Target, a DUF3592 domain-containing protein from Rhizobium: MVLGYEFLPSPEWVAGSKPYAIALGAVGAGLAYYGVRRLLNLPPTTKRHQIINDLLAGPGFFLSRQKRQKISLALLPLAGFAAAYVSVSQLLPMSITLAIGKQAERTYQVDRVVQDKACKYAVYLRDMPFGRDPLCGLPEWFRISLKPGDSLVIEGTGSAAGIFIDTVRVVGNGARSHTEVR

Starting minibinder, 74 residues: PLEVPPAGDRAARRRFYEALNERLAAAARRLGDVTVPVNPPRPSDYPGPNWRDPAGRPFDELSDDELRAVAAAA

Backbone model:
């Protein structure tokens, strides 16, 4: 959460868009692969051919240039797939919500709270797109209090496709413990 | 109780912020049903601990009096 916005697609959007995100991902993988293959088929003296070979080699000192190029070319369809998948599962609902969003509430379930490279208590939600970043933007003291299965009520600007987060409220775990005498 | 250290002692300030954060976490566990605002992160917050008061203000933007009030309420 470095850029000042945090957007969550709705679980319904993620589930409903999944076949389309995968299909477009396959198209994105194919376009990335065939695009680079066409550039590699250009005469070796062209600037475009030289640029793509340098990009495929990338930086690296532990493997030969030929191996780095082969690894990059093998990974390219995955990058193309990921870009298309993220566009459908995250960027499109974000754009819809920017266009027609209104004050709303949405409930999300906590999947896990784990140590992560990004933060100590990374909060992962259920029913999110693959590879969705955790909620590290919440205060640490709040993240520490969360457990798997907790319900978070998210308030903010939302639509049927998702919500931009303004406030977060935890529901259910502490309220039952707290409502006991004491 | 936590006492706010002088602003010039950065190490003491950091230890105070960590202690205050743990007090707030303990208070949140007691209350259970806690609401927090989510403010846009400052570049300096990421990937850090994001230490903020219950109103969402970063600890290092609070005055000493405000820090004392947060500590007293925790």
């Amino acid at each position: 959460m470095v850029l000042g916005y945090e957007f969550l697609p709705s679980p319904e959007w993620v589930a409903g868009s999944k076949p389309y995100a995968i299909a477009l991902g396959a198209v994105g993988a194919g376009l990335a692969y065939y695009g680079v293959r066409r550039l590699l088929n250009l005469p070796p003296t062209t600037k475009r051919h030289q640029i793509i070979n340098d990009l495929l080699a990338g930086p690296g000192f532990f493997l030969s240039r030929q191996k780095r190029q082969k690894i990059s070319l093998a990974l390219l369809p995955l990058a193309g797939f990921a870009a298309a998948y993220v566009s459908v599962s995250q960027l499109l609902p974000m754009s819809i919500t920017l266009a027609i969003g209104k004050q709303a509430e949405r409930t999300y379930q906590v999947d896990r709270v784990v140590q992560d490279k990004a933060c100590k208590y990374a909060v992962y939600l259920r029913d999110m797109p693959f590879g969705r970043d955790p909620l590290c933007g919440l205060p640490e003291w709040f993240r520490i209090s969360l457990k798997p299965g907790d319900s978070l009520v998210i308030e903010g600007t939302g639509s049927a496709a998702g919500i931009f987060i303004d406030t977060v409220r935890v529901v259910g775990n502490g309220a039952r413990s707290h409502t006991e005498v004491r | 109780p936590l006492e706010v250290p002088p602003a010039g002692d950065r190490a003491a300030r950091r230890r105070f912020y960590e202690a205050l954060n743990e007090r707030l976490a303990a208070a949140a566990r007691r209350l259970g049903d806690v609401t927090v605002p989510v403010n846009p992160p400052r570049p300096s917050d990421y990937p850090g601990p994001n230490w903020r008061d219950p109103a969402g203000r970063p600890f290092d933007e609070l005055s000493d009096d405000e820090l004392r009030a947060v500590a007293a309420a925790a």

The site centres on target Trp141, in a short helix spanning Glu140 to Ser145. The binder's first helix lies against it, the segment from Val34 to Val38 pairs with the target strand at Asp166 to Val170, and a long binder loop returns past target Pro139 and Glu140. All structures and binding effects here are computed, with no experimental measurements behind them.

Each candidate is made from the reference, the best design so far, and mutations carry forward only when their candidate replaces it.

Candidate 1 is p.Ala25Asn + p.Leu31Thr, both in the first helix. Ala25 rests against target Trp141 and Ile144, while Leu31 grazes target His178. Predicted binding is weaker, and no reliable pose emerges. A polar asparagine may suit that hydrophobic patch poorly, though the two effects cannot be separated.

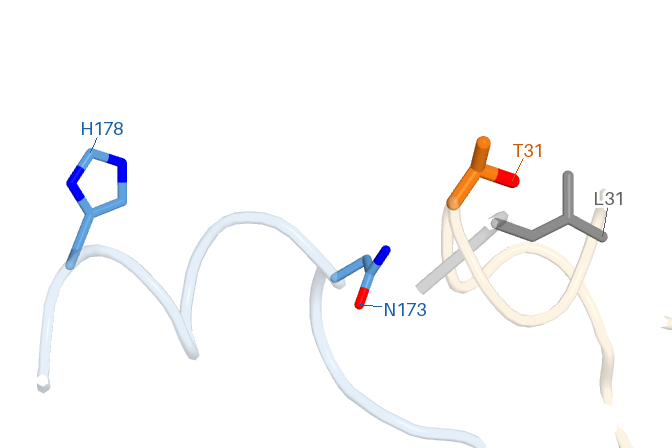
p.Leu31Thr near target Asn173 and His178, with the old side chain gray, the new one orange and target residues blue. Only one of the repeated predictions is pictured each time, with dashes for its possible hydrogen bonds; a bond that most other predictions lack is treated as absent in the text.

Candidate 2 carries p.Val36Ile + p.Asn50Val. On the binder strand, Val36 meets target Pro139, Trp141 and Phe142; in the loop, Asn50 hydrogen-bonds to the target backbone at Gly137 and Leu138. Predicted affinity is lower, with the placement uncertain. Isoleucine may crowd its niche, and valine cannot make side-chain hydrogen bonds.

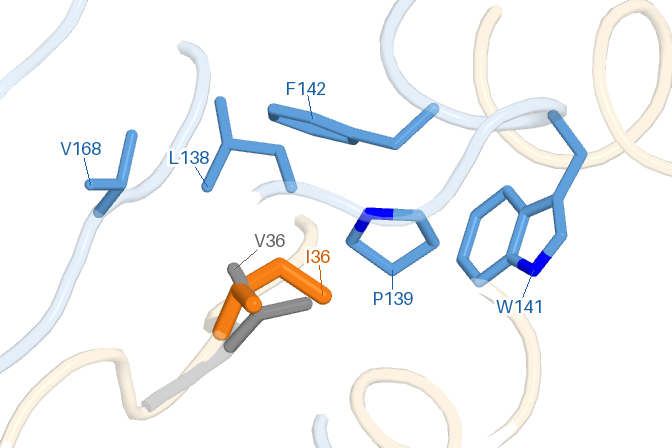
p.Val36Ile among target Pro139, Trp141 and Phe142.

Candidate 3 alters the loop with p.Pro41Asp + p.Tyr46Trp. Pro41 brushes target Met1 and Gly4, and Tyr46 leans on target Ala118. The pair weakens predicted binding. No dependable complex is modelled; losing proline's rigidity or enlarging the ring could disturb the loop.

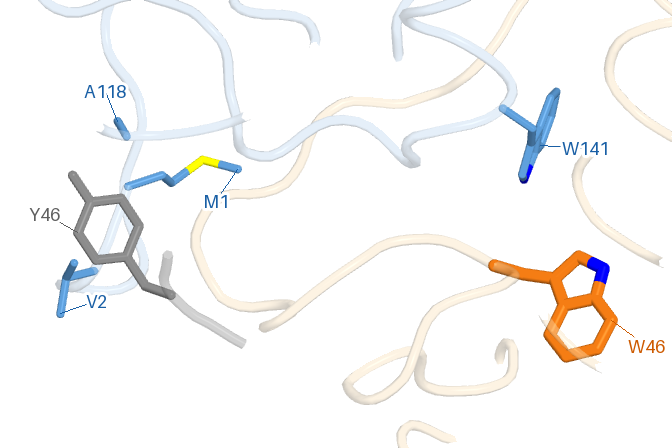
p.Tyr46Trp overlaid on the reference pose, with target Ala118 and Trp141.

Candidate 4 is p.Pro47Trp + p.Pro54Ala. In the loop, Pro47 skims target Ala118 and Pro54 sits against target Trp141. Predicted affinity is about the same. Trp47 only grazes target Lys117 and Ala54 scarcely reaches Trp141, while a new contact between binder Asp33 and target Arg169 may offset some lost packing.

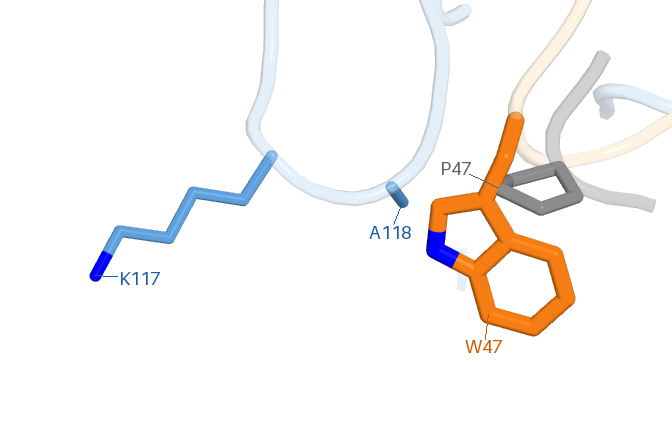
p.Pro47Trp beside target Lys117 and Ala118.

Candidate 5 combines p.Asn21Tyr + p.Leu31Glu. From the helix, Asn21 nestles against target Glu140 and Trp141, hydrogen-bonding to the former and to the latter's backbone; Leu31 just reaches target His178. Predicted binding is much weaker, with no credible pose. Tyrosine may be too large for the space the amide occupies.

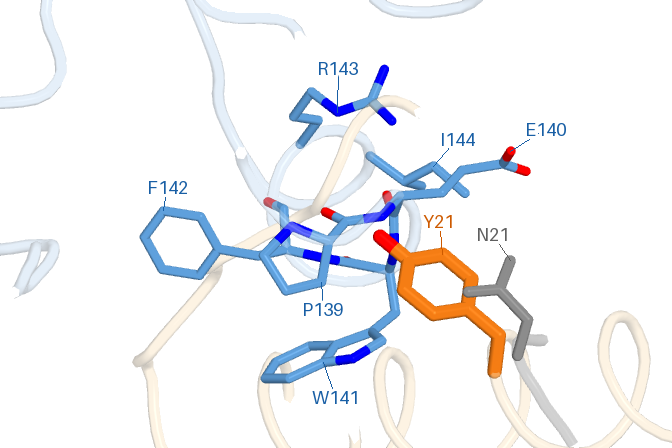
p.Asn21Tyr overlaid on the reference pose, with target Glu140 and Trp141.

Candidate 6 makes one mutation, p.Ala25Tyr, where the binder's methyl group meets target Trp141 and Ile144. Computed affinity is lower, and the binding mode is unresolved. The helices probably approach too closely here to admit an aromatic ring.

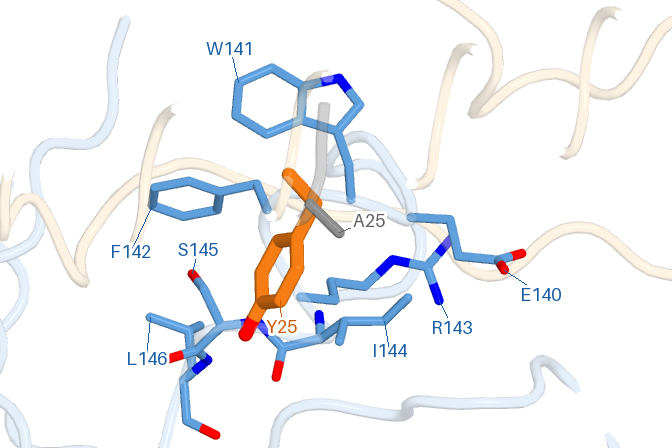
p.Ala25Tyr overlaid on the reference pose, with target Trp141 and Ile144.

Candidate 7 is p.Arg30Lys + p.Pro47Asn. The backbone of helix residue Arg30 hydrogen-bonds to target His178, and Pro47 lightly touches target Ala118. Predicted binding is essentially unchanged. Neither new residue holds a steady contact. Binder Gly32 gains a backbone bond with target Gly172, perhaps balancing the loss of Asn21's bond to target Glu140.

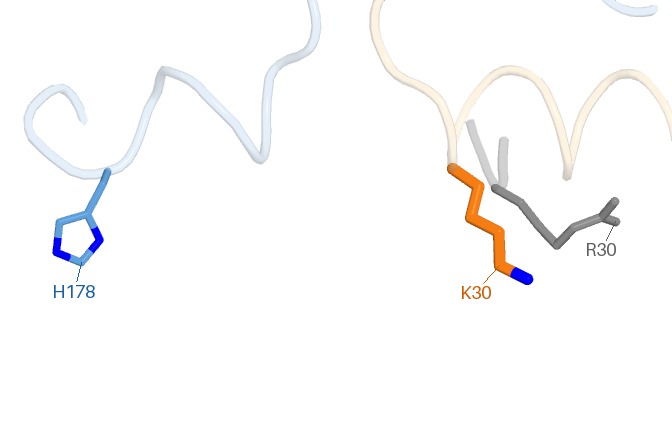
p.Arg30Lys near target His178.

Candidate 8 pairs p.Leu24Val + p.Arg30Met in the helix, where Leu24 lies against target Trp141 and Arg30 bonds through its backbone to target His178. Predicted affinity is far lower, and the complex is poorly defined. Valine, shorter and less suited to helices, may cover the tryptophan less well.

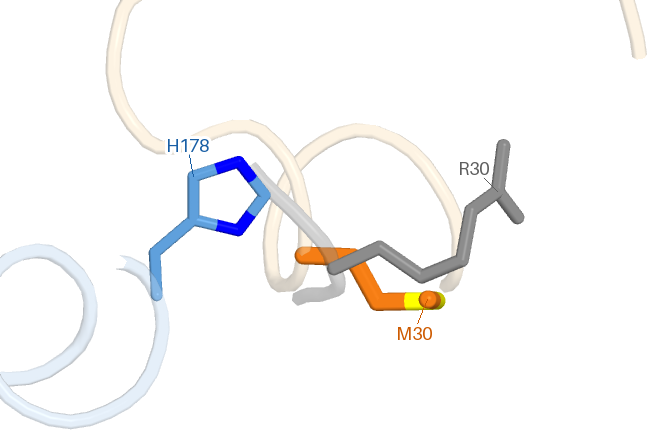
p.Arg30Met overlaid on the reference pose, with target His178.

Candidate 9, p.Asn21Ser + p.Leu24His, changes two helix residues that touch target Trp141. Modelled binding is weaker, without a trustworthy pose. Serine may fall short of asparagine's hydrogen-bond partners, and histidine brings polarity to a hydrophobic contact.

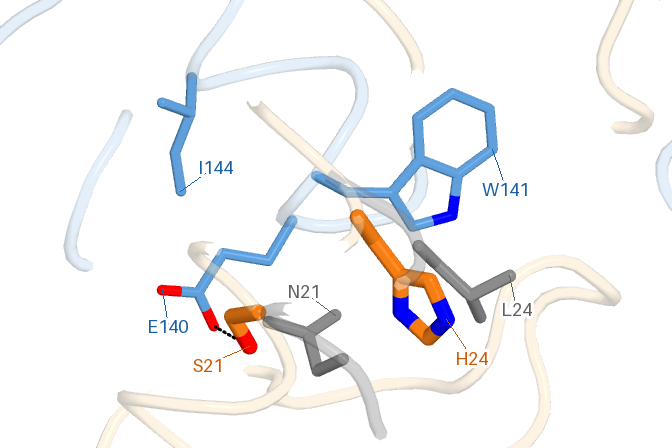
p.Asn21Ser + p.Leu24His with target Glu140, Trp141 and Ile144.

Candidate 10 is p.Trp51Ser, replacing a loop ring that rests on target Glu140. Predicted affinity holds about level. Ser51 has no steady contact, and Asn21's bond to target Glu140 is among several interactions lost, while binder Pro41 gains target Tyr5. The ring appears dispensable in this background.

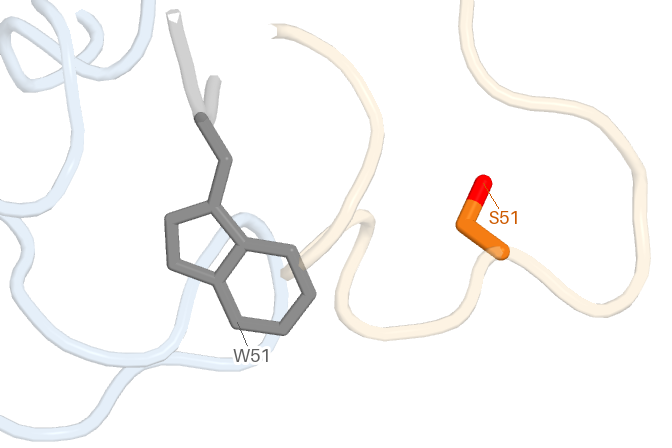
p.Trp51Ser, with the old binder overlaid on the new pose.

Candidate 11 carries p.Arg29Met + p.Arg52Gln. Helix residue Arg29 contacts target Ser145; loop residue Arg52 lies on target Pro139 and bonds through its backbone to Trp141. Predicted binding is far weaker. With no reliable pose, contacts cannot explain it, though removing two positive charges may matter.

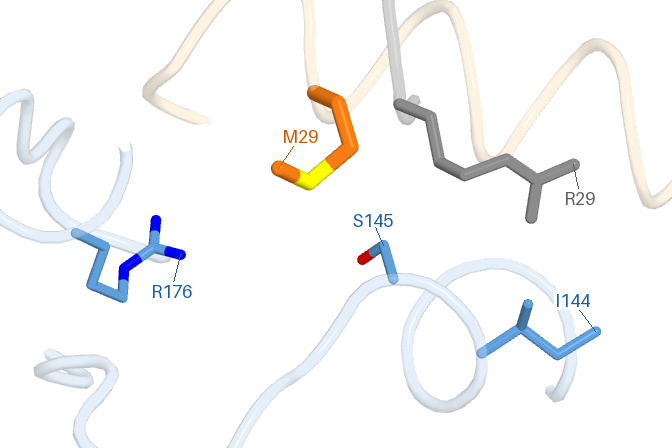
p.Arg29Met near target Ile144, Ser145 and Arg176.

Candidate 12 is p.Val38Tyr + p.Gly48Tyr. Just past the binder strand, Val38 touches target Ile165 and pairs with the Asp166 backbone; Gly48, in the loop, has no steady partner. Predicted binding is much stronger, and this becomes the reference. Tyr38 keeps those contacts, adds packing against target Glu6, Leu135, Gly137 and Leu138, and hydrogen-bonds to Glu6 and the Gly137 backbone. Binder Asn39 also pairs with that glycine. Tyr48 makes no steady contact, so the likelier explanation is Tyr38 filling a hydrophobic recess with polar partners for its hydroxyl, although neither mutation is tested alone.

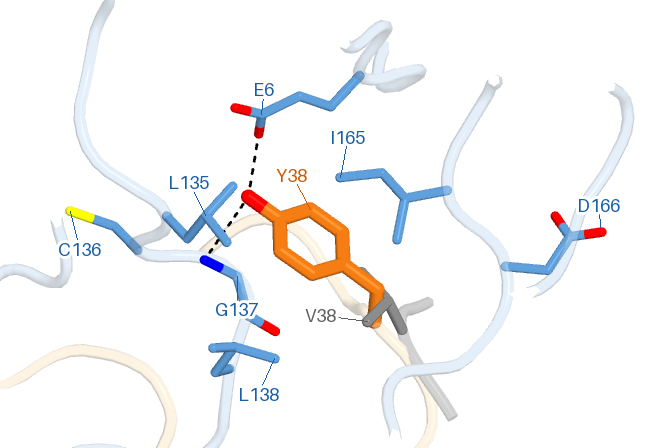
p.Val38Tyr among target Glu6, Leu135, Gly137, Leu138 and Ile165.

Candidate 13 makes p.Glu22Tyr at a helix position with no steady target contact. Predicted affinity is higher, and the mutation joins the reference. Tyr22 now lies against target Ile144, plausibly extending the hydrophobic contact between the helices as a charged glutamate could not.

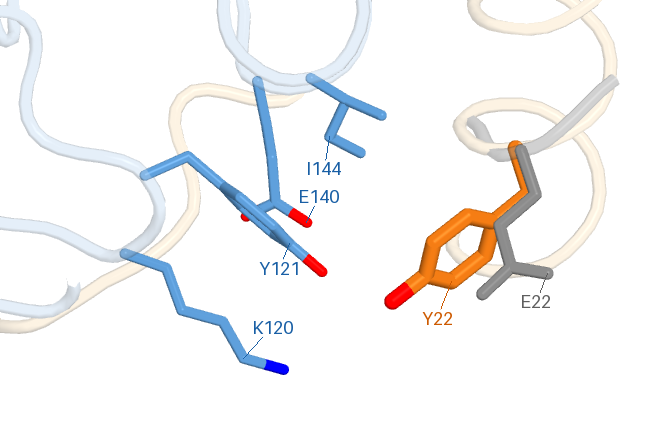
p.Glu22Tyr with target Lys120, Tyr121, Glu140 and Ile144.

Candidate 14 combines p.Ala28Leu + p.Tyr38Phe. Helix residue Ala28 sits against target Trp141, and Tyr38 bonds to target Glu6 and Gly137. The result is weaker predicted binding. Phe38 keeps the packing but loses the hydroxyl's bonds, while Leu28 only grazes the target helix and binder Arg29 loses its hold there. Both the missing hydroxyl and the added bulk may contribute.

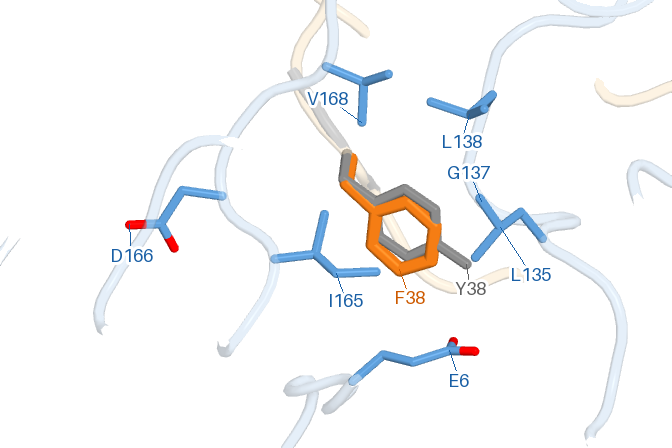
p.Tyr38Phe among target Glu6, Gly137, Leu138 and Ile165.

Candidate 15 is p.Asn21Val + p.Trp51Asn. Both old residues touch target Glu140, and Asn21 also bonds to the Trp141 backbone. Computed affinity is far lower. The pose shifts: Val21 meets target Trp141 and Ile144 without hydrogen bonds, and Asn51 has no steady partner. The earlier tolerance of Ser51 casts suspicion on position 21, without proving it responsible.

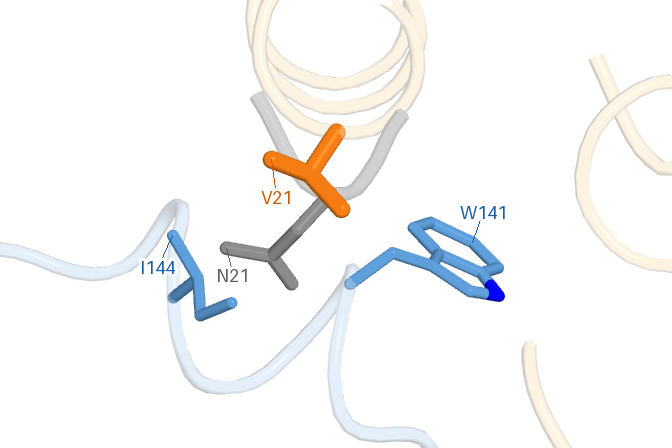
p.Asn21Val with target Trp141 and Ile144, the old binder overlaid on the new pose.

Candidate 16, p.Asn21Ala + p.Tyr38Val, changes the residues that hydrogen-bond to target Glu140 and Glu6, respectively. Predicted binding is much weaker, and no convincing pose remains. Small nonpolar side chains probably give up anchoring at both places.

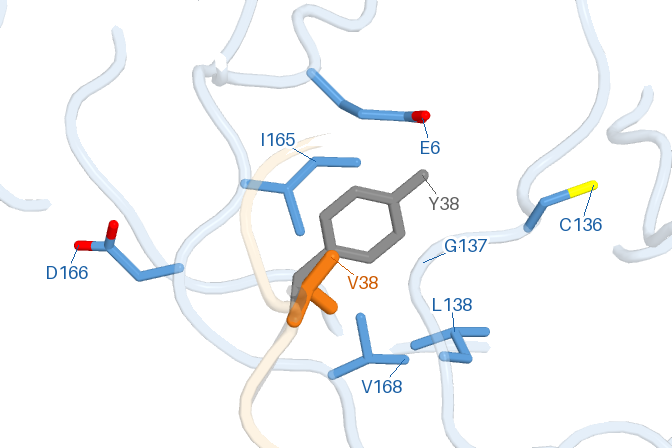
p.Tyr38Val near target Glu6, Gly137 and Ile165.

Candidate 17 carries p.Leu31Ala + p.Pro49Asn. In the current reference, Leu31 has no steady contact, and loop residue Pro49 brushes target Glu140 and Arg143. Predicted affinity is higher, so both mutations are kept. Ala31 stays out of contact, the Asn49 backbone hydrogen-bonds to target Arg143, and binder Asp33 settles against target Arg169. Releasing proline's constraint may help the loop fit, but either mutation could be responsible.

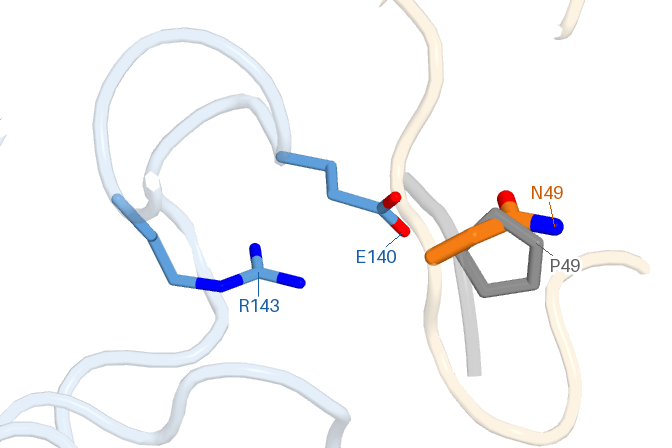
p.Pro49Asn beside target Glu140 and Arg143.

The best design overall carries p.Glu22Tyr + p.Leu31Ala + p.Val38Tyr + p.Gly48Tyr + p.Pro49Asn. Its interface is confidently modelled, and its predicted binding is far stronger than at the start. In this complex, binder Tyr48 also rests on target Ala118 and Cys119.

Final sequence: PLEVPPAGDRAARRRFYEALNYRLAAAARRAGDVTVPYNPPRPSDYPYNNWRDPAGRPFDELSDDELRAVAAAA

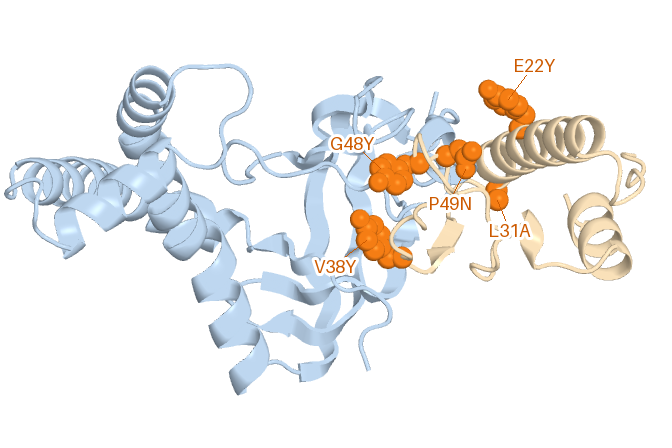
The whole complex, with the target pale blue, the binder pale orange and side chains that differ from the start as orange spheres.

The predictions favor a binder that surrounds target Trp141 with compact nonpolar side chains, namely Leu24, Ala25, Ala28, Val34 and Val36, while pairing its backbone with target Asp166 to Val170. They favor tyrosine at binder position 38, with its ring against target Leu135, Leu138 and Ile165 and its hydroxyl reaching Glu6 and Gly137, and another tyrosine at position 22 over target Ile144. Asparagine appears best at binder position 21, perhaps for its fit and its bond to the Trp141 backbone, since its bond to Glu140 can lapse without a clear predicted cost. Binder loop residues 48 to 52 add hydrogen bonds, many through the backbone, while positions 47, 51 and 54 tolerate some change.

The clearest thing to avoid is a bulky ring at binder position 25. Replacing Asn21 or Leu24, enlarging Ala28 or Val36, removing the Tyr38 hydroxyl or the Asn50 amide, and losing Arg29 with Arg52 also accompany weaker predicted binding, though that evidence comes from paired mutations.